# Fitting a nanobody to a muconolactone isomerase domain-containing protein

The site on this muconolactone isomerase domain-containing protein posed a problem of mixed chemistry. Prolines, aromatic rings and aliphatic side chains shared a largely helical surface with lysine and arginine, so a binder had to cover nonpolar atoms while accommodating positive charge.

Target sequence: MMKDIYLVHITLPDVFTPKFYALIPPHRNKINELLEQGVIRSYSLDMERKNIWVFIEGISEQEVMDILSTFPIIKEVKVNITELAYFDSAPINFPDLIMN

Starting nanobody (VHH): QVQLVESGGGMVQPGGSLRLSCAASGFTFSDYIMAWVRRAPGKGPEWVSTILQDPDDTYYADSVKGRFTISRDNAKNTLYLQMNSLKPEDTALYYCARMDIEKVDFGGLSGFYWGQGTQVTVSS

Every structure here was computed, and every binding outcome was inferred from those models rather than measured. Residues are numbered sequentially along each chain, not by an antibody scheme. Each candidate carried one binder mutation and was compared with the parent sequence, meaning the best design up to that point.

## 1. p.Thr50Lys

Predicted affinity following p.Thr50Lys turned out far lower. In the parent sequence, this CDR2 threonine rested against target Ala22, whereas the lysine variant could not be placed reliably on the target. A long, charged side chain probably suited that small nonpolar contact poorly, and Thr50 was kept.

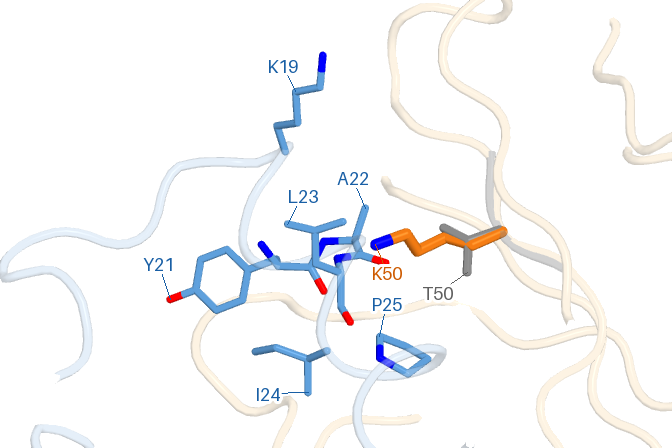
The p.Thr50Lys variant laid onto the earlier pose near target Tyr21, Ala22 and Leu23, with the old side chain gray, the new one orange and target residues blue. Only one of the repeated predictions is pictured each time, with dashes for its possible hydrogen bonds; some don't hold up in repeat predictions, and the text doesn't count them.

## 2. p.Leu52Thr

When p.Leu52Thr was made in CDR2, predicted binding went up. Leucine had lain against target Lys19 and Ala22, while threonine met Pro18 instead. Binder Ile33 also reached target Tyr21, and binder Asp57 reached target Lys19, suggesting that the shorter side chain let its neighbours settle closer. This candidate became the parent sequence.

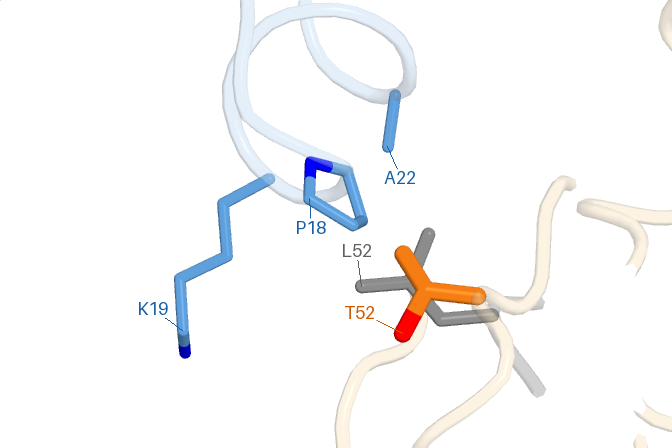
The p.Leu52Thr mutation beside target Pro18, Lys19 and Ala22.

## 3. p.Met99Leu

Binding was modelled for p.Met99Leu, which hurt it badly. The CDR3 methionine had spanned target Tyr21 and Pro25, a helical turn apart, and with leucine no dependable arrangement of the complex emerged. Both side chains are hydrophobic, so the likelier difficulty was shape, leucine being shorter and branched. Met99 stayed.

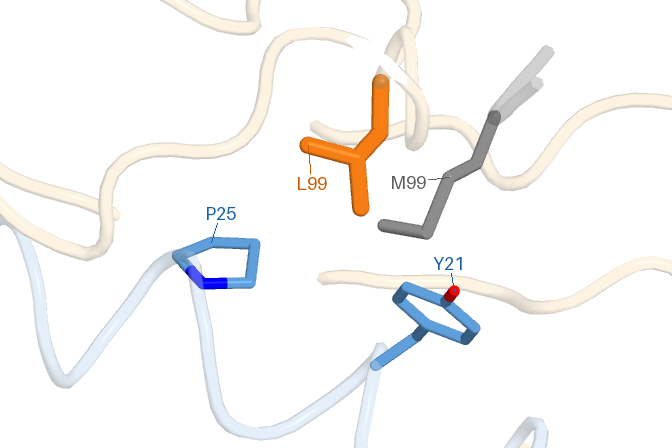
The p.Met99Leu mutation with target Tyr21 and Pro25.

## 4. p.Phe106Trp

The p.Phe106Trp variant was expected to bind more weakly than the parent sequence. Phe106 of CDR3 occupied a largely hydrophobic pocket formed by target Leu12, Phe16, Phe20, Ile24, His27, Leu45 and Ile52, with a backbone hydrogen bond to target Arg28. Tryptophan preserved all of this and added target Ile73, so lost contacts could not explain the result. The larger ring may have crowded the pocket, and it was not adopted.

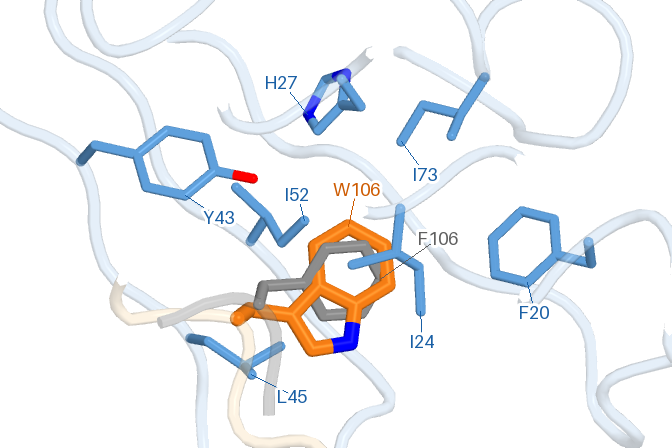
The p.Phe106Trp mutation among target Phe20, Ile24, His27, Tyr43, Leu45, Ile52 and Ile73.

## 5. p.Asp57Tyr

Against the parent sequence, p.Asp57Tyr roughly tied on predicted binding. Aspartate and tyrosine both leaned on target Lys19 from CDR2. Lysine offers a charged tip to an acid and a hydrocarbon stem to a ring, which may be why either served. The parent sequence retained Asp57.

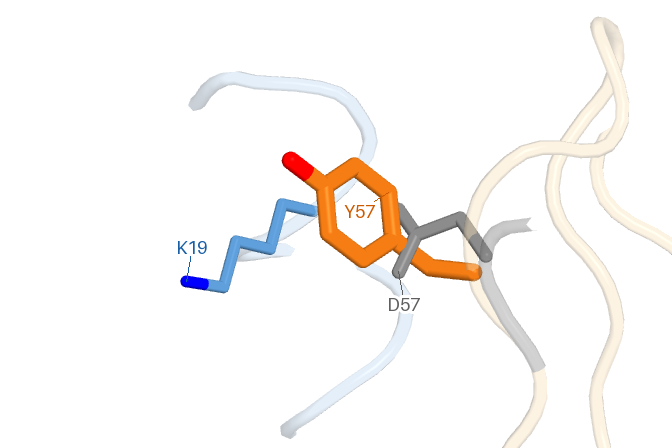
The p.Asp57Tyr mutation next to target Lys19.

## 6. p.Met99Tyr

When it came to p.Met99Tyr, computed binding got worse. Tyrosine kept the CDR3 contacts with target Tyr21 and Pro25 and hydrogen-bonded to the Tyr21 backbone, while binder Glu102 gained a backbone hydrogen bond to target Arg49. However, binder Ile33 lost target Tyr21. The new bonds apparently did not repay the cost of fitting a rigid ring here, and methionine remained.

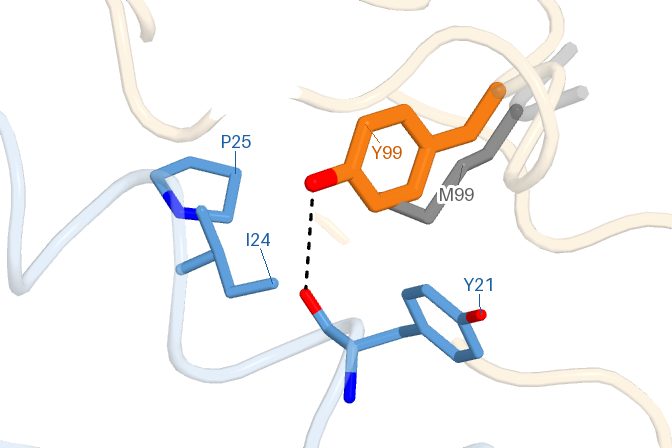
The p.Met99Tyr mutation with target Tyr21, Ile24 and Pro25.

## 7. p.Phe106Tyr

Modelled affinity after p.Phe106Tyr came out lower. Where phenylalanine had filled the hydrophobic pocket, tyrosine only grazed target Met47 and Arg49, and the backbone hydrogen bond to target Arg28 was gone. Burying a hydroxyl without a partner is costly, which could explain why this CDR3 residue left the pocket. The mutation was dropped.

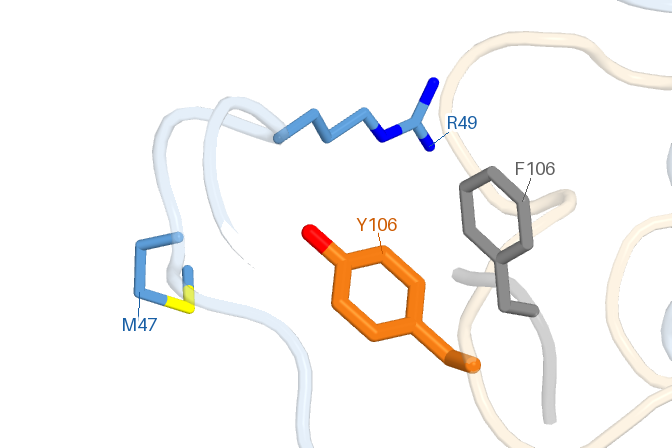
The p.Phe106Tyr mutation near target Met47 and Arg49, with the old binder laid onto the new pose.

## 8. p.Gln53Trp

With p.Gln53Trp in the binder, predicted binding went down sharply. Glutamine and tryptophan both sat against target Pro18, so the contacts left the drop unexplained. The bulky indole might have been hard for CDR2 to accommodate. Gln53 was retained.

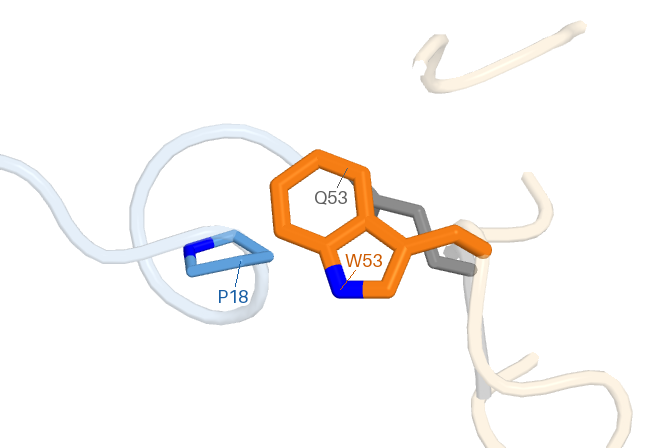
The p.Gln53Trp mutation beside target Pro18.

## 9. p.Ile33Val

Binding was computed for p.Ile33Val, which weakened it greatly. The CDR1 isoleucine had bridged target Pro18 and Tyr21, whereas valine touched Pro18 and Ala22. Being one carbon smaller, valine seemingly lacked the reach to support the packing around the target tyrosine. The parent sequence kept isoleucine.

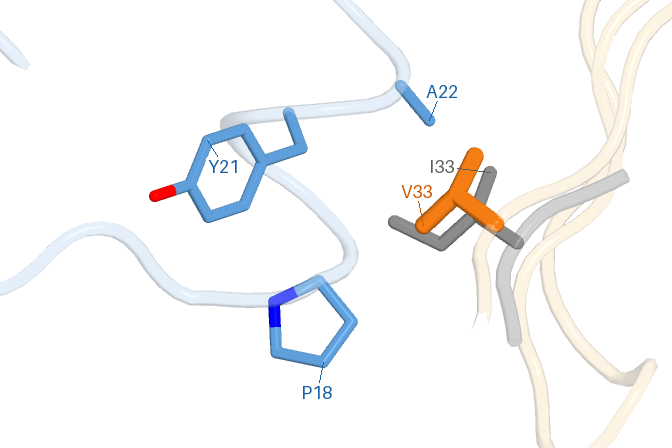
The p.Ile33Val mutation with target Pro18, Tyr21 and Ala22.

## 10. p.Gly108Asp

The p.Gly108Asp variant was predicted to bind more strongly than the parent sequence. The CDR3 glycine had only brushed target Arg28, but aspartate formed a salt bridge with it and a hydrogen bond to target Asn32, one turn along the helix. That pairing evidently outweighed the loss of packing between binder Asp57 and target Lys19. Asp108 was carried forward alongside Thr52.

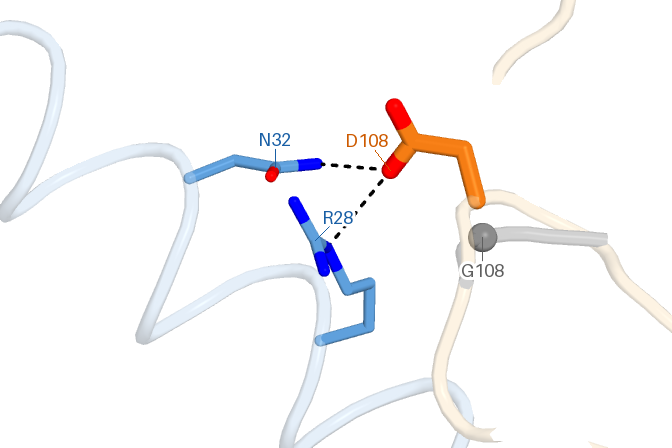
The p.Gly108Asp mutation with target Arg28 and Asn32.

## 11. p.Ile101Met

Set against the updated parent sequence, p.Ile101Met lost on predicted binding. Like isoleucine, methionine lay against target Tyr21, and it also showed a backbone hydrogen bond to target Arg49. The contacts offered no clear cause, although a β-branched residue may have held CDR3 steadier than a flexible one. Ile101 stayed.

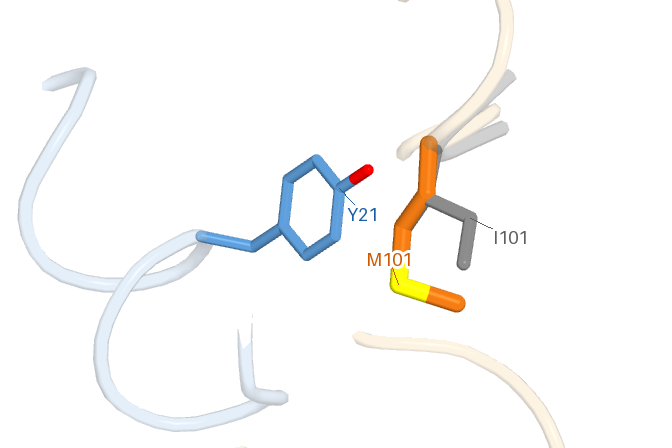
The p.Ile101Met mutation next to target Tyr21.

## 12. p.Asp105Asn

As for p.Asp105Asn, modelled binding got better. Both residues made only glancing contact with target Leu45, so no new bond from this CDR3 position accounted for the gain. A neutral amide may simply have been easier than a carboxylate to bring near the hydrophobic pocket. Asn105 joined Thr52 and Asp108 in the parent sequence.

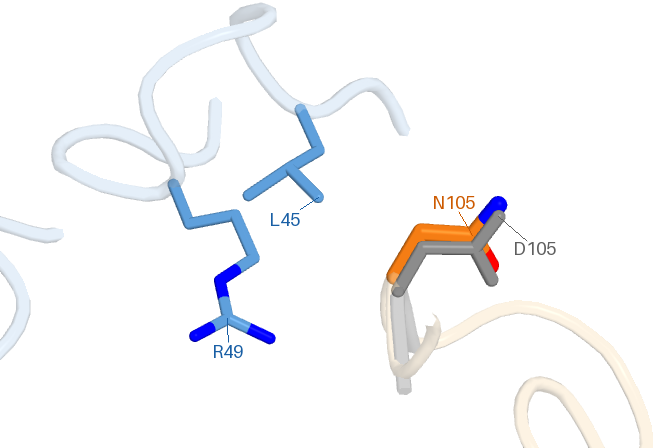
The p.Asp105Asn mutation near target Leu45 and Arg49.

## 13. p.Met99Phe

Computed affinity following p.Met99Phe was far lower. Phenylalanine still met target Tyr21 and Pro25, but binder Thr52 lost target Pro18, and binder Asp57 lost a salt bridge to target Lys19 that the parent model by then contained. As with tyrosine, a ring at this CDR3 position seemed to unsettle another loop. Methionine was again kept.

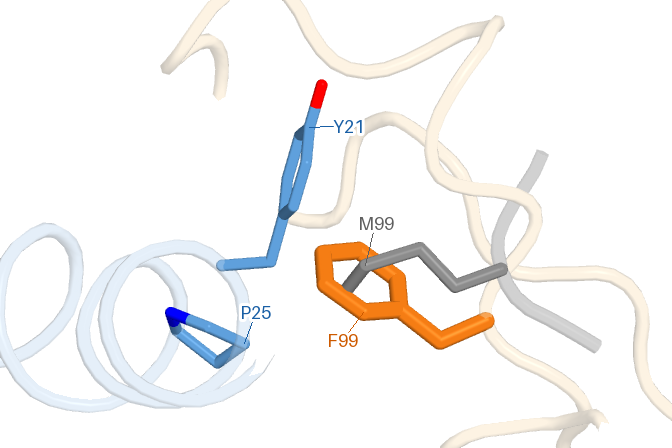
The p.Met99Phe mutation with target Tyr21 and Pro25.

## 14. p.Phe112Val

Once p.Phe112Val was introduced, predicted binding fell steeply. The CDR3 phenylalanine had covered target Pro25, while valine found no lasting contact. Binder Met99 and Val104 both lost target Tyr21, and the salt bridge from binder Asp57 broke, although binder Phe106 gained target Tyr43 and Ile73. Such scattered changes suggested that the ring also braced the loop, and Phe112 was retained.

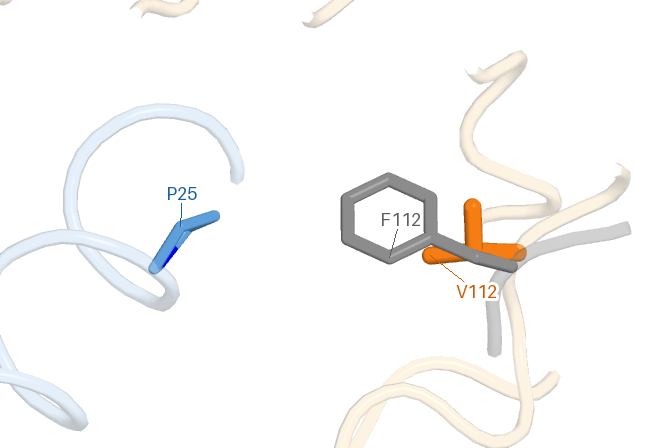
The p.Phe112Val mutation beside target Pro25.

## 15. p.Asp108Arg

Binding was evaluated for p.Asp108Arg, which hurt it in the prediction. The salt bridge from CDR3 to target Arg28 gave way to two positive charges close together, and the hydrogen bond to target Asn32 became simple packing. Binder Asp57 also lost its salt bridge. The reversal supported an electrostatic role for Asp108, which stayed.

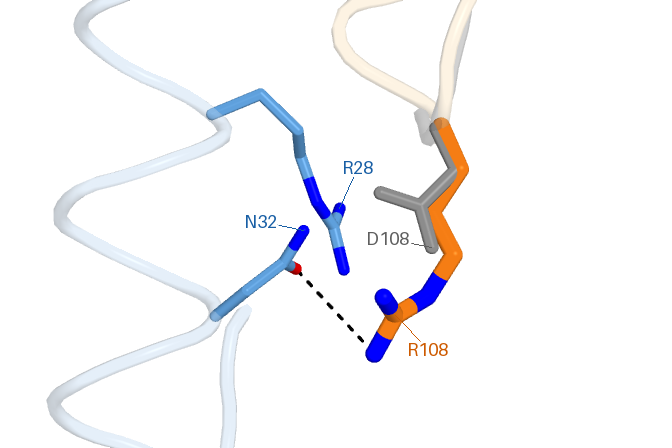
The p.Asp108Arg mutation with target Arg28 and Asn32.

## 16. p.Ile101Glu

The p.Ile101Glu variant was expected to show weaker binding than the parent sequence. Glutamate preserved both the packing against target Tyr21 and the backbone hydrogen bond to target Arg49, but binder Asp57 lost its salt bridge to target Lys19. Since neutral methionine had also fared worse here, the shared difficulty was plausibly the loss of a compact, branched side chain from CDR3. The mutation was set aside.

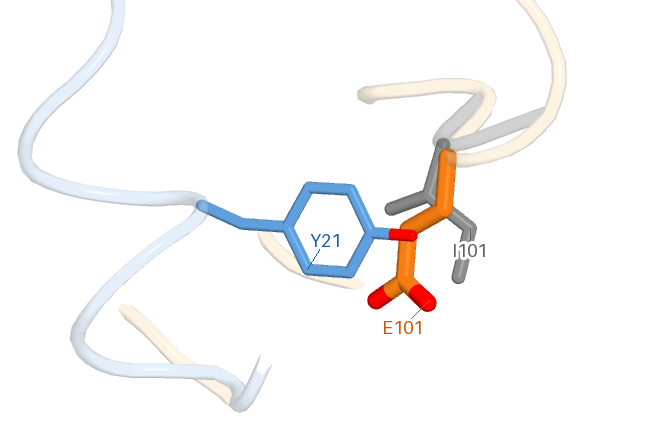
The p.Ile101Glu mutation next to target Tyr21.

## The final design and what the target favored

The best design was p.Leu52Thr + p.Asp105Asn + p.Gly108Asp. It was predicted to bind far better than the starting nanobody, with a confidently modelled interface.

Final sequence: QVQLVESGGGMVQPGGSLRLSCAASGFTFSDYIMAWVRRAPGKGPEWVSTITQDPDDTYYADSVKGRFTISRDNAKNTLYLQMNSLKPEDTALYYCARMDIEKVNFGDLSGFYWGQGTQVTVSS

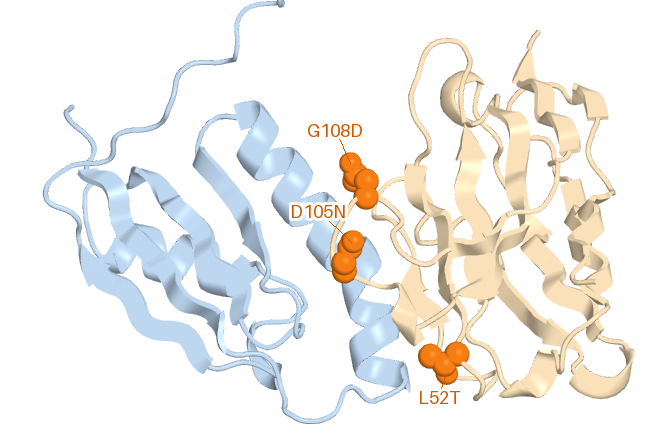
The whole final complex, with the target pale blue, the binder pale orange and the side chains changed by p.Leu52Thr + p.Asp105Asn + p.Gly108Asp as orange spheres.

The predictions favored a closely fitted nonpolar core. Binder position 106 did best with phenylalanine in the target pocket, without extra bulk or a hydroxyl. Around target Pro18, Tyr21 and Pro25, the preferred binder residues were isoleucine at 33 and 101, slender methionine at 99 and an aromatic ring at 112. Binder Trp47, Tyr59 and Val104 added packing along the same helical stretch, but were never varied.

Around that core, the models favored modest polar side chains on the binder: threonine at 50 and 52, a neutral amide at 105, and an acid at 108 facing target Arg28 and Asn32. Binder position 57 accepted aspartate or tyrosine. The binder changes they disfavored were lysine at 50, tryptophan at 53, branching or rings at 99, smaller side chains at 33 or 112, longer flexible ones at 101, and positive charge opposite target Arg28.